The target is the fibronectin type-III domain of human myosin-binding protein H.

Target sequence: PPSSIRLLDVWGCNAALQWTPPQDTGNTELLGYMVQKADKKTGQWFTVLERYHPTTCTISDLIIGNSYSFRVFSENLCGLSTSATVTKELAHIQKA

Starting antibody Fv, numbered sequentially along each chain: VH: QVQLVQSGAEVKKPGASVKVSCKASGYTFTDYAIGWFRQAPGQGLEWIGDILPFFGVTNYNEIFKGKATMTADTSTNTAYMELSSLRSEDTAVYYCSRPGIGGLLAYWGQGTLVTVSS VL: DIQMTQRPDSLSASVGDRVTMSCKSSQSLYQSDVNINFLTWYQQKPGQPPKLLIYWASNRASGVPDRFSGSGSGTDFTFTISSLQPEDIATYYCQNSLIDTWTFGQGTKVEIK

All structures and binding effects here are computational predictions, not experimental measurements.

Q: What happens when heavy-chain D31S and F55Y are made together?

A: The mutant ranks far worse, so the starting design stays the baseline. Heavy-chain D31 forms a salt bridge with target K40, and heavy-chain F55 rests against target W45 and S69. Serine cannot supply that charge, but with no reliable pose for the mutant, neither mutation can be singled out.

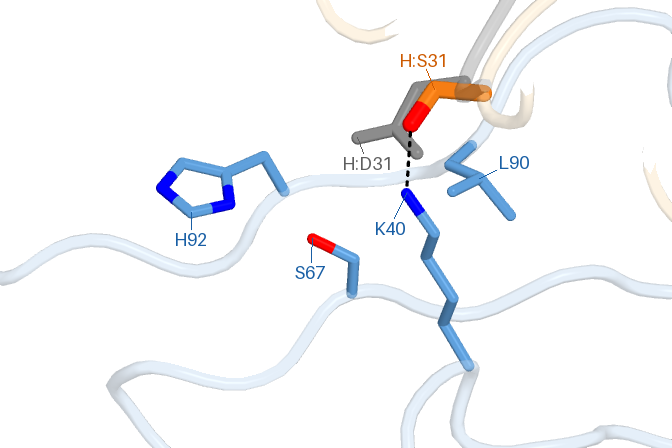
Heavy-chain D31S, with the old side chain gray, the new one orange, and target K40, L90 and H92 blue. Here and below, any dashes link polar atoms that lie close in one sampled model; a bond that most other predictions lack is treated as absent in the text.

Q: How do heavy-chain T30V and I101H fare?

A: The pair is predicted to be helpful and becomes the baseline. The contacts do not explain why. Valine gives up threonine's hydrogen bond to target K40, while histidine only grazes target L8, where isoleucine packed against both L8 and E89.

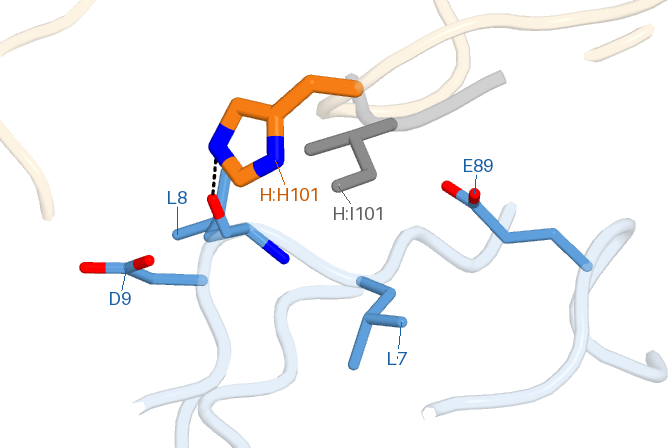
Heavy-chain I101H beside target L7, L8 and E89.

Q: What about heavy-chain F55L with V57I, both in CDR-H2?

A: The modelled interface improves, and both are carried forward. Leucine keeps the contact with target W45 and trades S69 for G43, while the longer isoleucine reaches target V86. Heavy-chain L52 now meets target L90, and heavy-chain F54 gains target A38 and S69. Broader hydrophobic packing across the loop probably accounts for the gain.

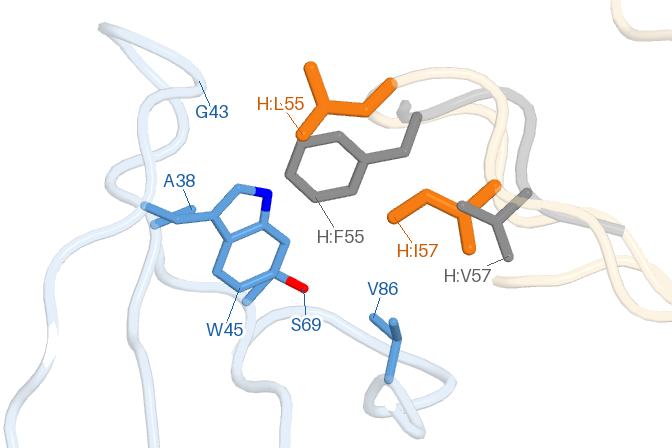
Heavy-chain F55L and V57I with target G43, W45, S69 and V86.

Q: What is the effect of heavy-chain F54E plus light-chain D100K?

A: They are strongly disfavored by the calculation, which finds no dependable pose. The heavy-chain phenylalanine covers target A38, K40, G43, S69 and L90, a patch where glutamate might be costly to bury. The light-chain aspartate pairs with target K88, which lysine would be expected to repel.

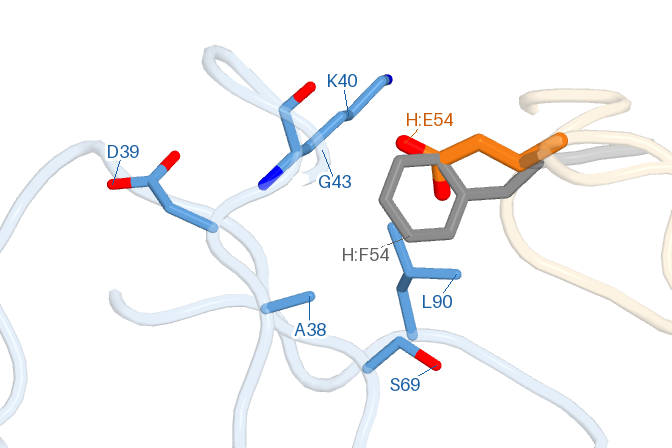
Heavy-chain F54E, overlaid on the baseline pose, among target A38, K40, S69 and L90.

Q: How does light-chain L98E do alone?

A: It ranks worse and is dropped. Glutamate preserves the backbone hydrogen bonds to target S4 and R6 and adds one to T20. However, light-chain D1, Q27 and I99 all lose touch with target Q23, which may outweigh the local gain.

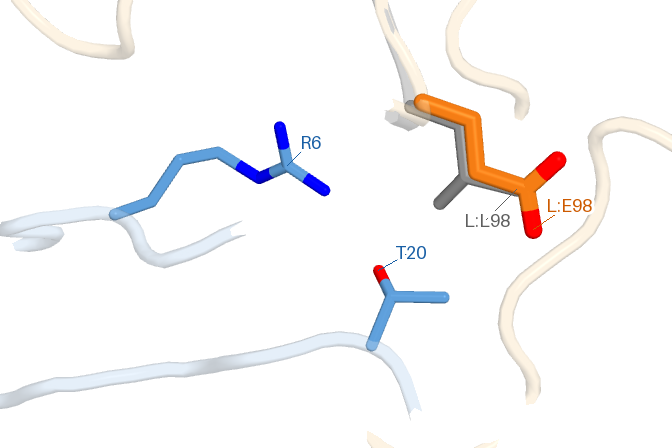
Light-chain L98E near target R6 and T20.

Q: What follows from heavy-chain L55D and light-chain I99G?

A: The pair is predicted to diminish binding sharply. The leucine lies against target G43 and W45, and the isoleucine against target S3 and Q23. No trustworthy pose emerges, but removing hydrophobic side chains from both sites is a plausible cause.

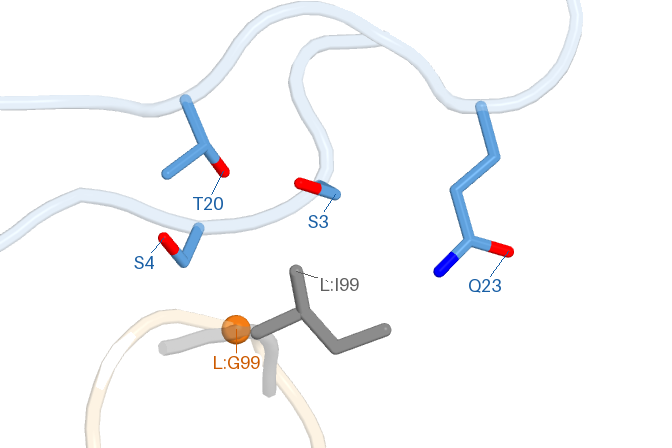
Light-chain I99G with target S3, T20 and Q23.

Q: And heavy-chain G100N with light-chain I99N?

A: The modelled interface deteriorates, so the baseline stands. The heavy-chain asparagine, like glycine, only brushes target E89. The light-chain asparagine keeps target S3 but loses Q23, as do light-chain D1 and Q27. This echoes light-chain L98E and suggests that the edge near target Q23 is easily disturbed.

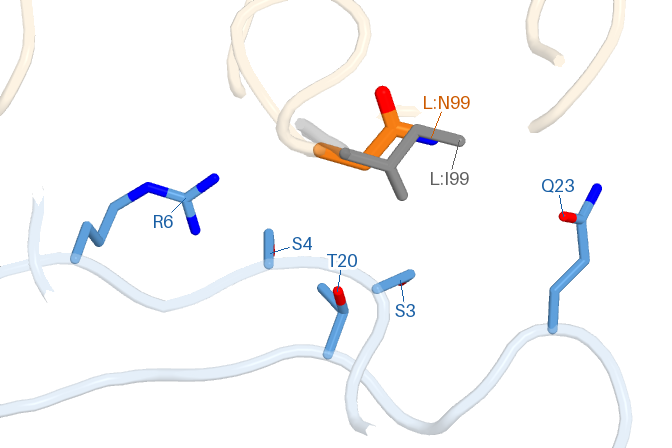
Light-chain I99N beside target S3 and Q23.

Q: What does heavy-chain G102M do in CDR-H3?

A: It is predicted to boost binding and joins the baseline. Glycine hardly reaches target R6, L7 and E89, whereas methionine packs against target L8. A flexible hydrophobic side chain seems to fill unused space, even though light-chain F38 loses contact with target Q18.

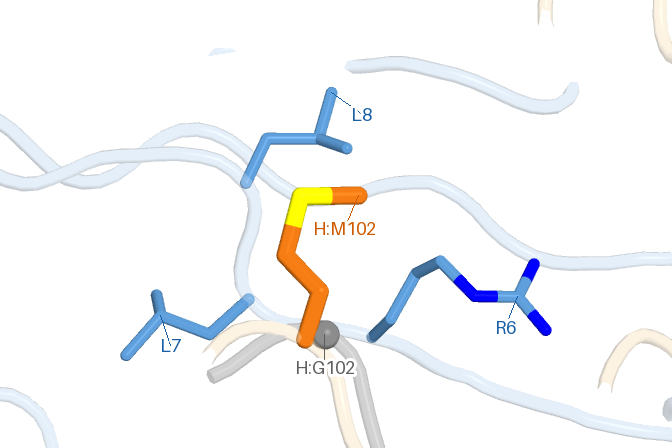
Heavy-chain G102M next to target R6, L7 and L8.

Q: How does the design respond to light-chain D33H and I99Y?

A: It ranks much worse. Histidine exchanges aspartate's hydrogen bond to target T55 for one to Q18, and tyrosine adds contact with target T20. Meanwhile, light-chain V34 leaves target L8, and light-chain D1 and Q27 lose their bonds to target Q23. The larger rings may displace their neighbors.

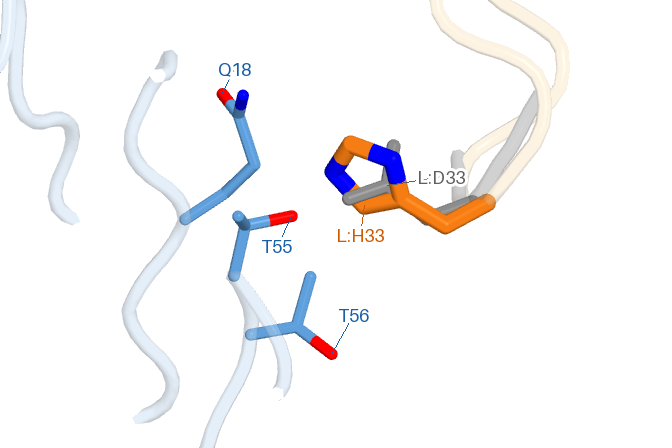
Light-chain D33H with target Q18, T55 and T56.

Q: What comes of heavy-chain L55Y together with light-chain D100R?

A: The combination is predicted to be very harmful, and its pose is unresolved. Tyrosine may fit less well than leucine beside target G43 and W45, while arginine replaces a salt bridge to target K88 with a like charge. Either could be responsible.

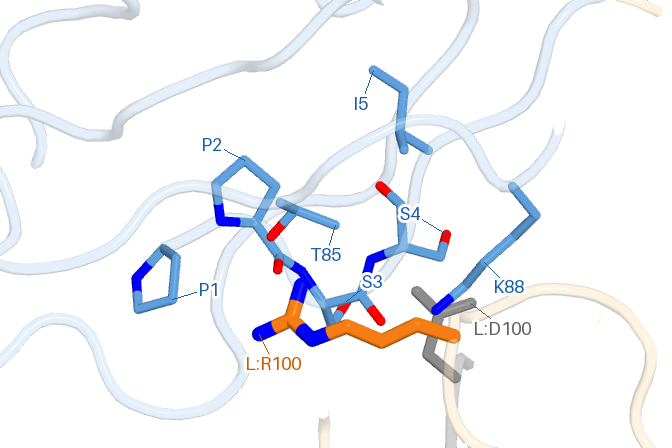
Light-chain D100R, superimposed on the baseline pose, near target S3, S4 and K88.

Q: How do heavy-chain Y32R and P99Y turn out?

A: This mutant is favored by the calculation and becomes the baseline. Arginine turns a packing contact with target E89 into a salt bridge. The new tyrosine lies against target K88, which proline scarcely reached. Heavy-chain D31 also gains a hydrogen bond to target H92, and heavy-chain M102 reaches target R6. Charge pairing and fuller packing may both contribute, despite some lost light-chain contacts.

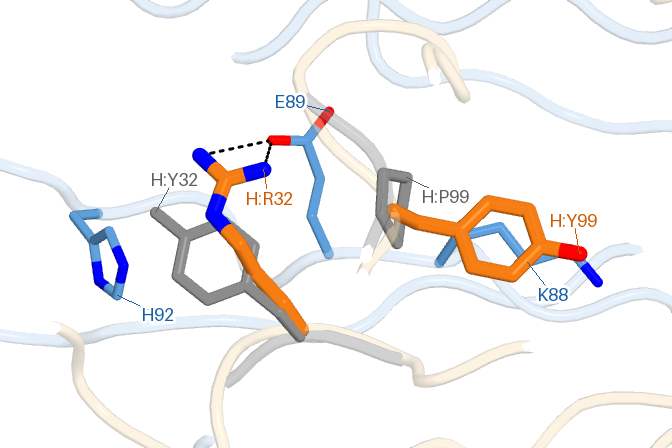
Heavy-chain Y32R and P99Y with target K88, E89 and H92.

Q: What about light-chain A61L and D100N?

A: They are predicted to be harmless but bring no clear gain, so the baseline is unchanged. Neither alanine nor leucine makes steady contact with the target. The aspartate no longer shows a salt bridge in this baseline, and asparagine keeps its backbone hydrogen bond to target S3. The negative charge appears dispensable here.

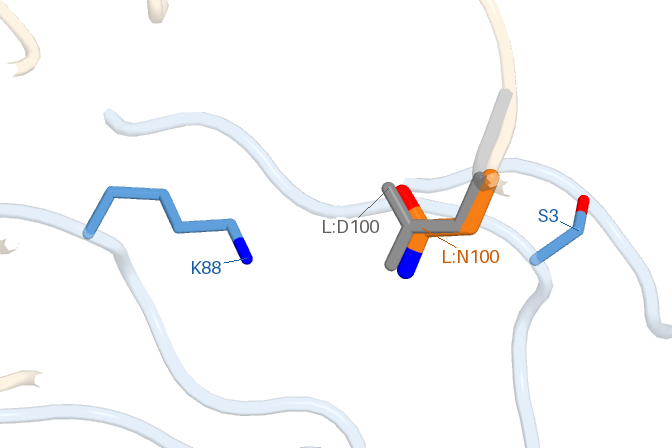
Light-chain D100N near target S3 and K88.

Q: What results from heavy-chain L55I and light-chain L98P?

A: The modelled interface deteriorates badly, despite new hydrogen bonds elsewhere. Isoleucine keeps target W45 but loses G43, and neighboring heavy-chain F54 slips off target A38 and G43. Proline, which has no backbone NH, loses the hydrogen bond to target S4 and the packing against T20. Both side-chain shape and backbone chemistry could matter.

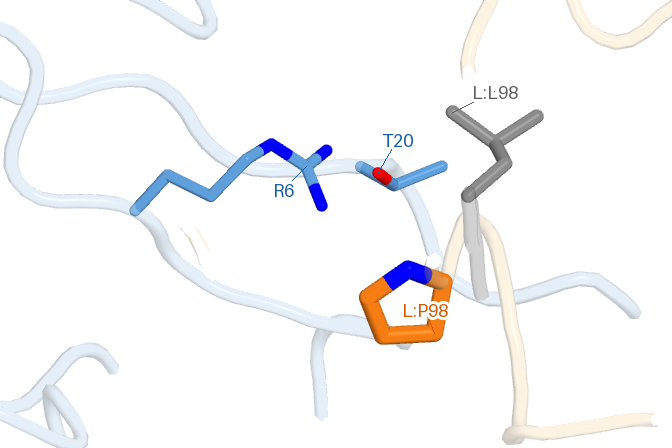
Light-chain L98P beside target R6 and T20.

Q: How does heavy-chain Y99K do alongside light-chain S97G?

A: The mutant ranks worse. Glycine gains a backbone hydrogen bond to target R6, and lysine still touches target K88. However, heavy-chain D50 stops packing against target K88, and light-chain I99 leaves target T20. The tyrosine ring may enclose the target lysine better than a flexible chain does.

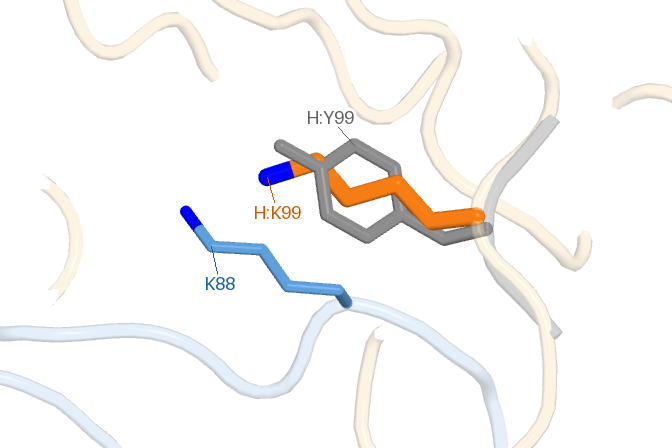
Heavy-chain Y99K against target K88.

Q: What happens with heavy-chain Y99D and M102G?

A: They are predicted to diminish binding greatly. Aspartate touches target K88 but forms no salt bridge. Glycine surrenders methionine's packing against target R6 and L8 and its backbone hydrogen bond to E89. Since methionine helped on its own, its removal probably explains part of the drop.

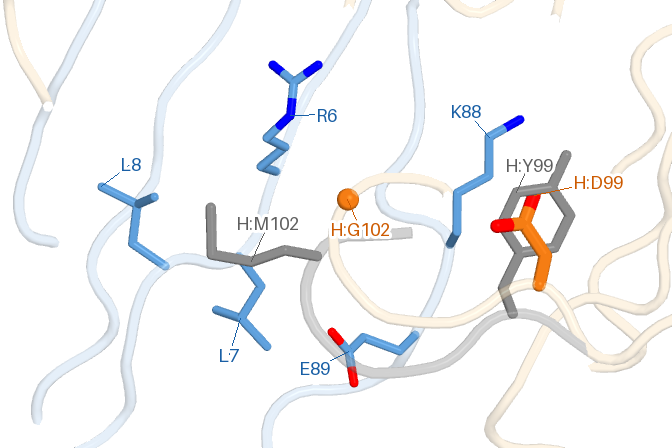
Heavy-chain M102G and Y99D with target R6, L8, K88 and E89.

Q: And heavy-chain L55A with G100F?

A: The pair is heavily disfavored by the calculation. Alanine has no steady contact where leucine met target G43 and W45, and heavy-chain F54 also loses target G43. The added phenylalanine merely skims target E89, as glycine did, so its bulk seems to offer little compensation.

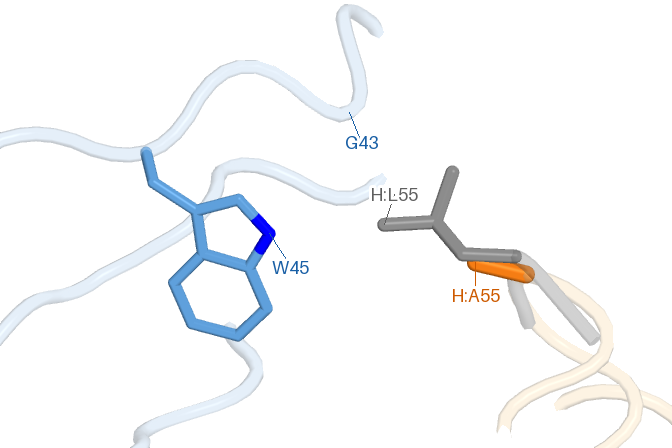
Heavy-chain L55A near target G43 and W45.

Q: What is the effect of heavy-chain Y99R and light-chain D33S?

A: They are predicted to be harmful, and the baseline stays. Arginine touches target K88, but, as with lysine, heavy-chain D50 loses its packing there. Serine gives up aspartate's hydrogen bond to target Q18 and hardly reaches Q18 or T56. Both changes plausibly loosen the interface.

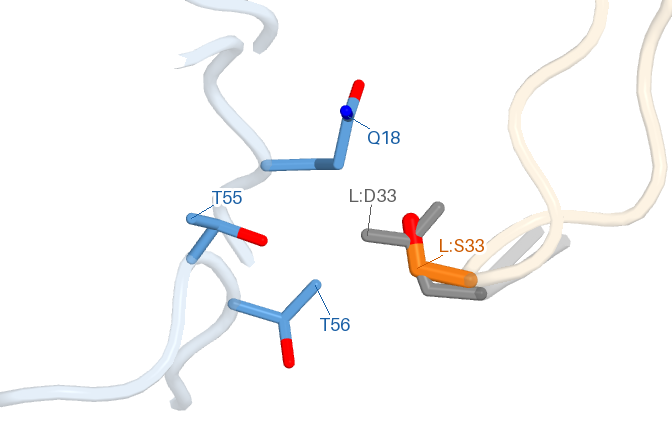
Light-chain D33S with target Q18, T55 and T56.

The best design carries heavy-chain T30V, Y32R, F55L, V57I, P99Y, I101H and G102M with the original light chain. It ranks far better than the start, and its interface is modelled with confidence.

Final sequence: VH: QVQLVQSGAEVKKPGASVKVSCKASGYTFVDRAIGWFRQAPGQGLEWIGDILPFLGITNYNEIFKGKATMTADTSTNTAYMELSSLRSEDTAVYYCSRYGHMGLLAYWGQGTLVTVSS VL: DIQMTQRPDSLSASVGDRVTMSCKSSQSLYQSDVNINFLTWYQQKPGQPPKLLIYWASNRASGVPDRFSGSGSGTDFTFTISSLQPEDIATYYCQNSLIDTWTFGQGTKVEIK

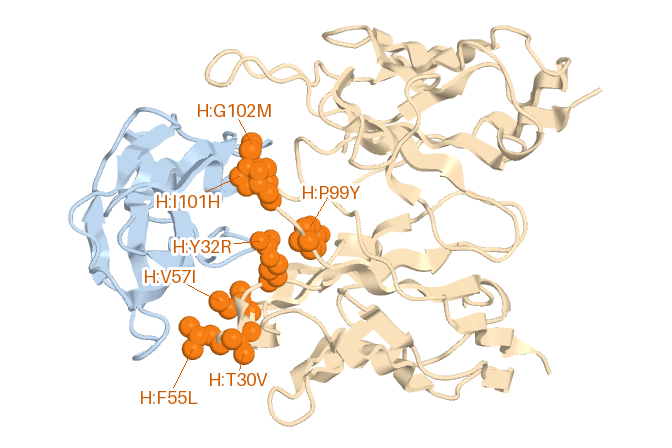
The final complex, with the target pale blue, the binder pale orange and the mutated side chains as orange spheres.

The predictions favor a binder that grips target K88, E89 and L90 through backbone hydrogen bonds from heavy-chain A33, M102 and D31. Complementary charges surround them, with heavy-chain D50 facing target K88, R32 facing target E89 and D31 facing target K40. Tyrosine at heavy-chain 99 packs against target K88, and mutants with a charged residue there all rank worse.

Hydrophobic side chains are favored nearby: heavy-chain F54 over target A38 and L90, L55 against target W45, I57 against target V86, and M102 against target L8. Only the methionine's benefit is shown in isolation. On the light chain, the predictions favor keeping D33 beside target Q18, and L98 and I99 along target S3, S4, T20 and Q23.

Light-chain 100 tolerates asparagine, but a positive charge there looks best avoided. So do a negative charge at heavy-chain 54 or 55, a shortened side chain at heavy-chain 55 or 102, and proline at light-chain 98, though each of these warnings rests on paired mutations.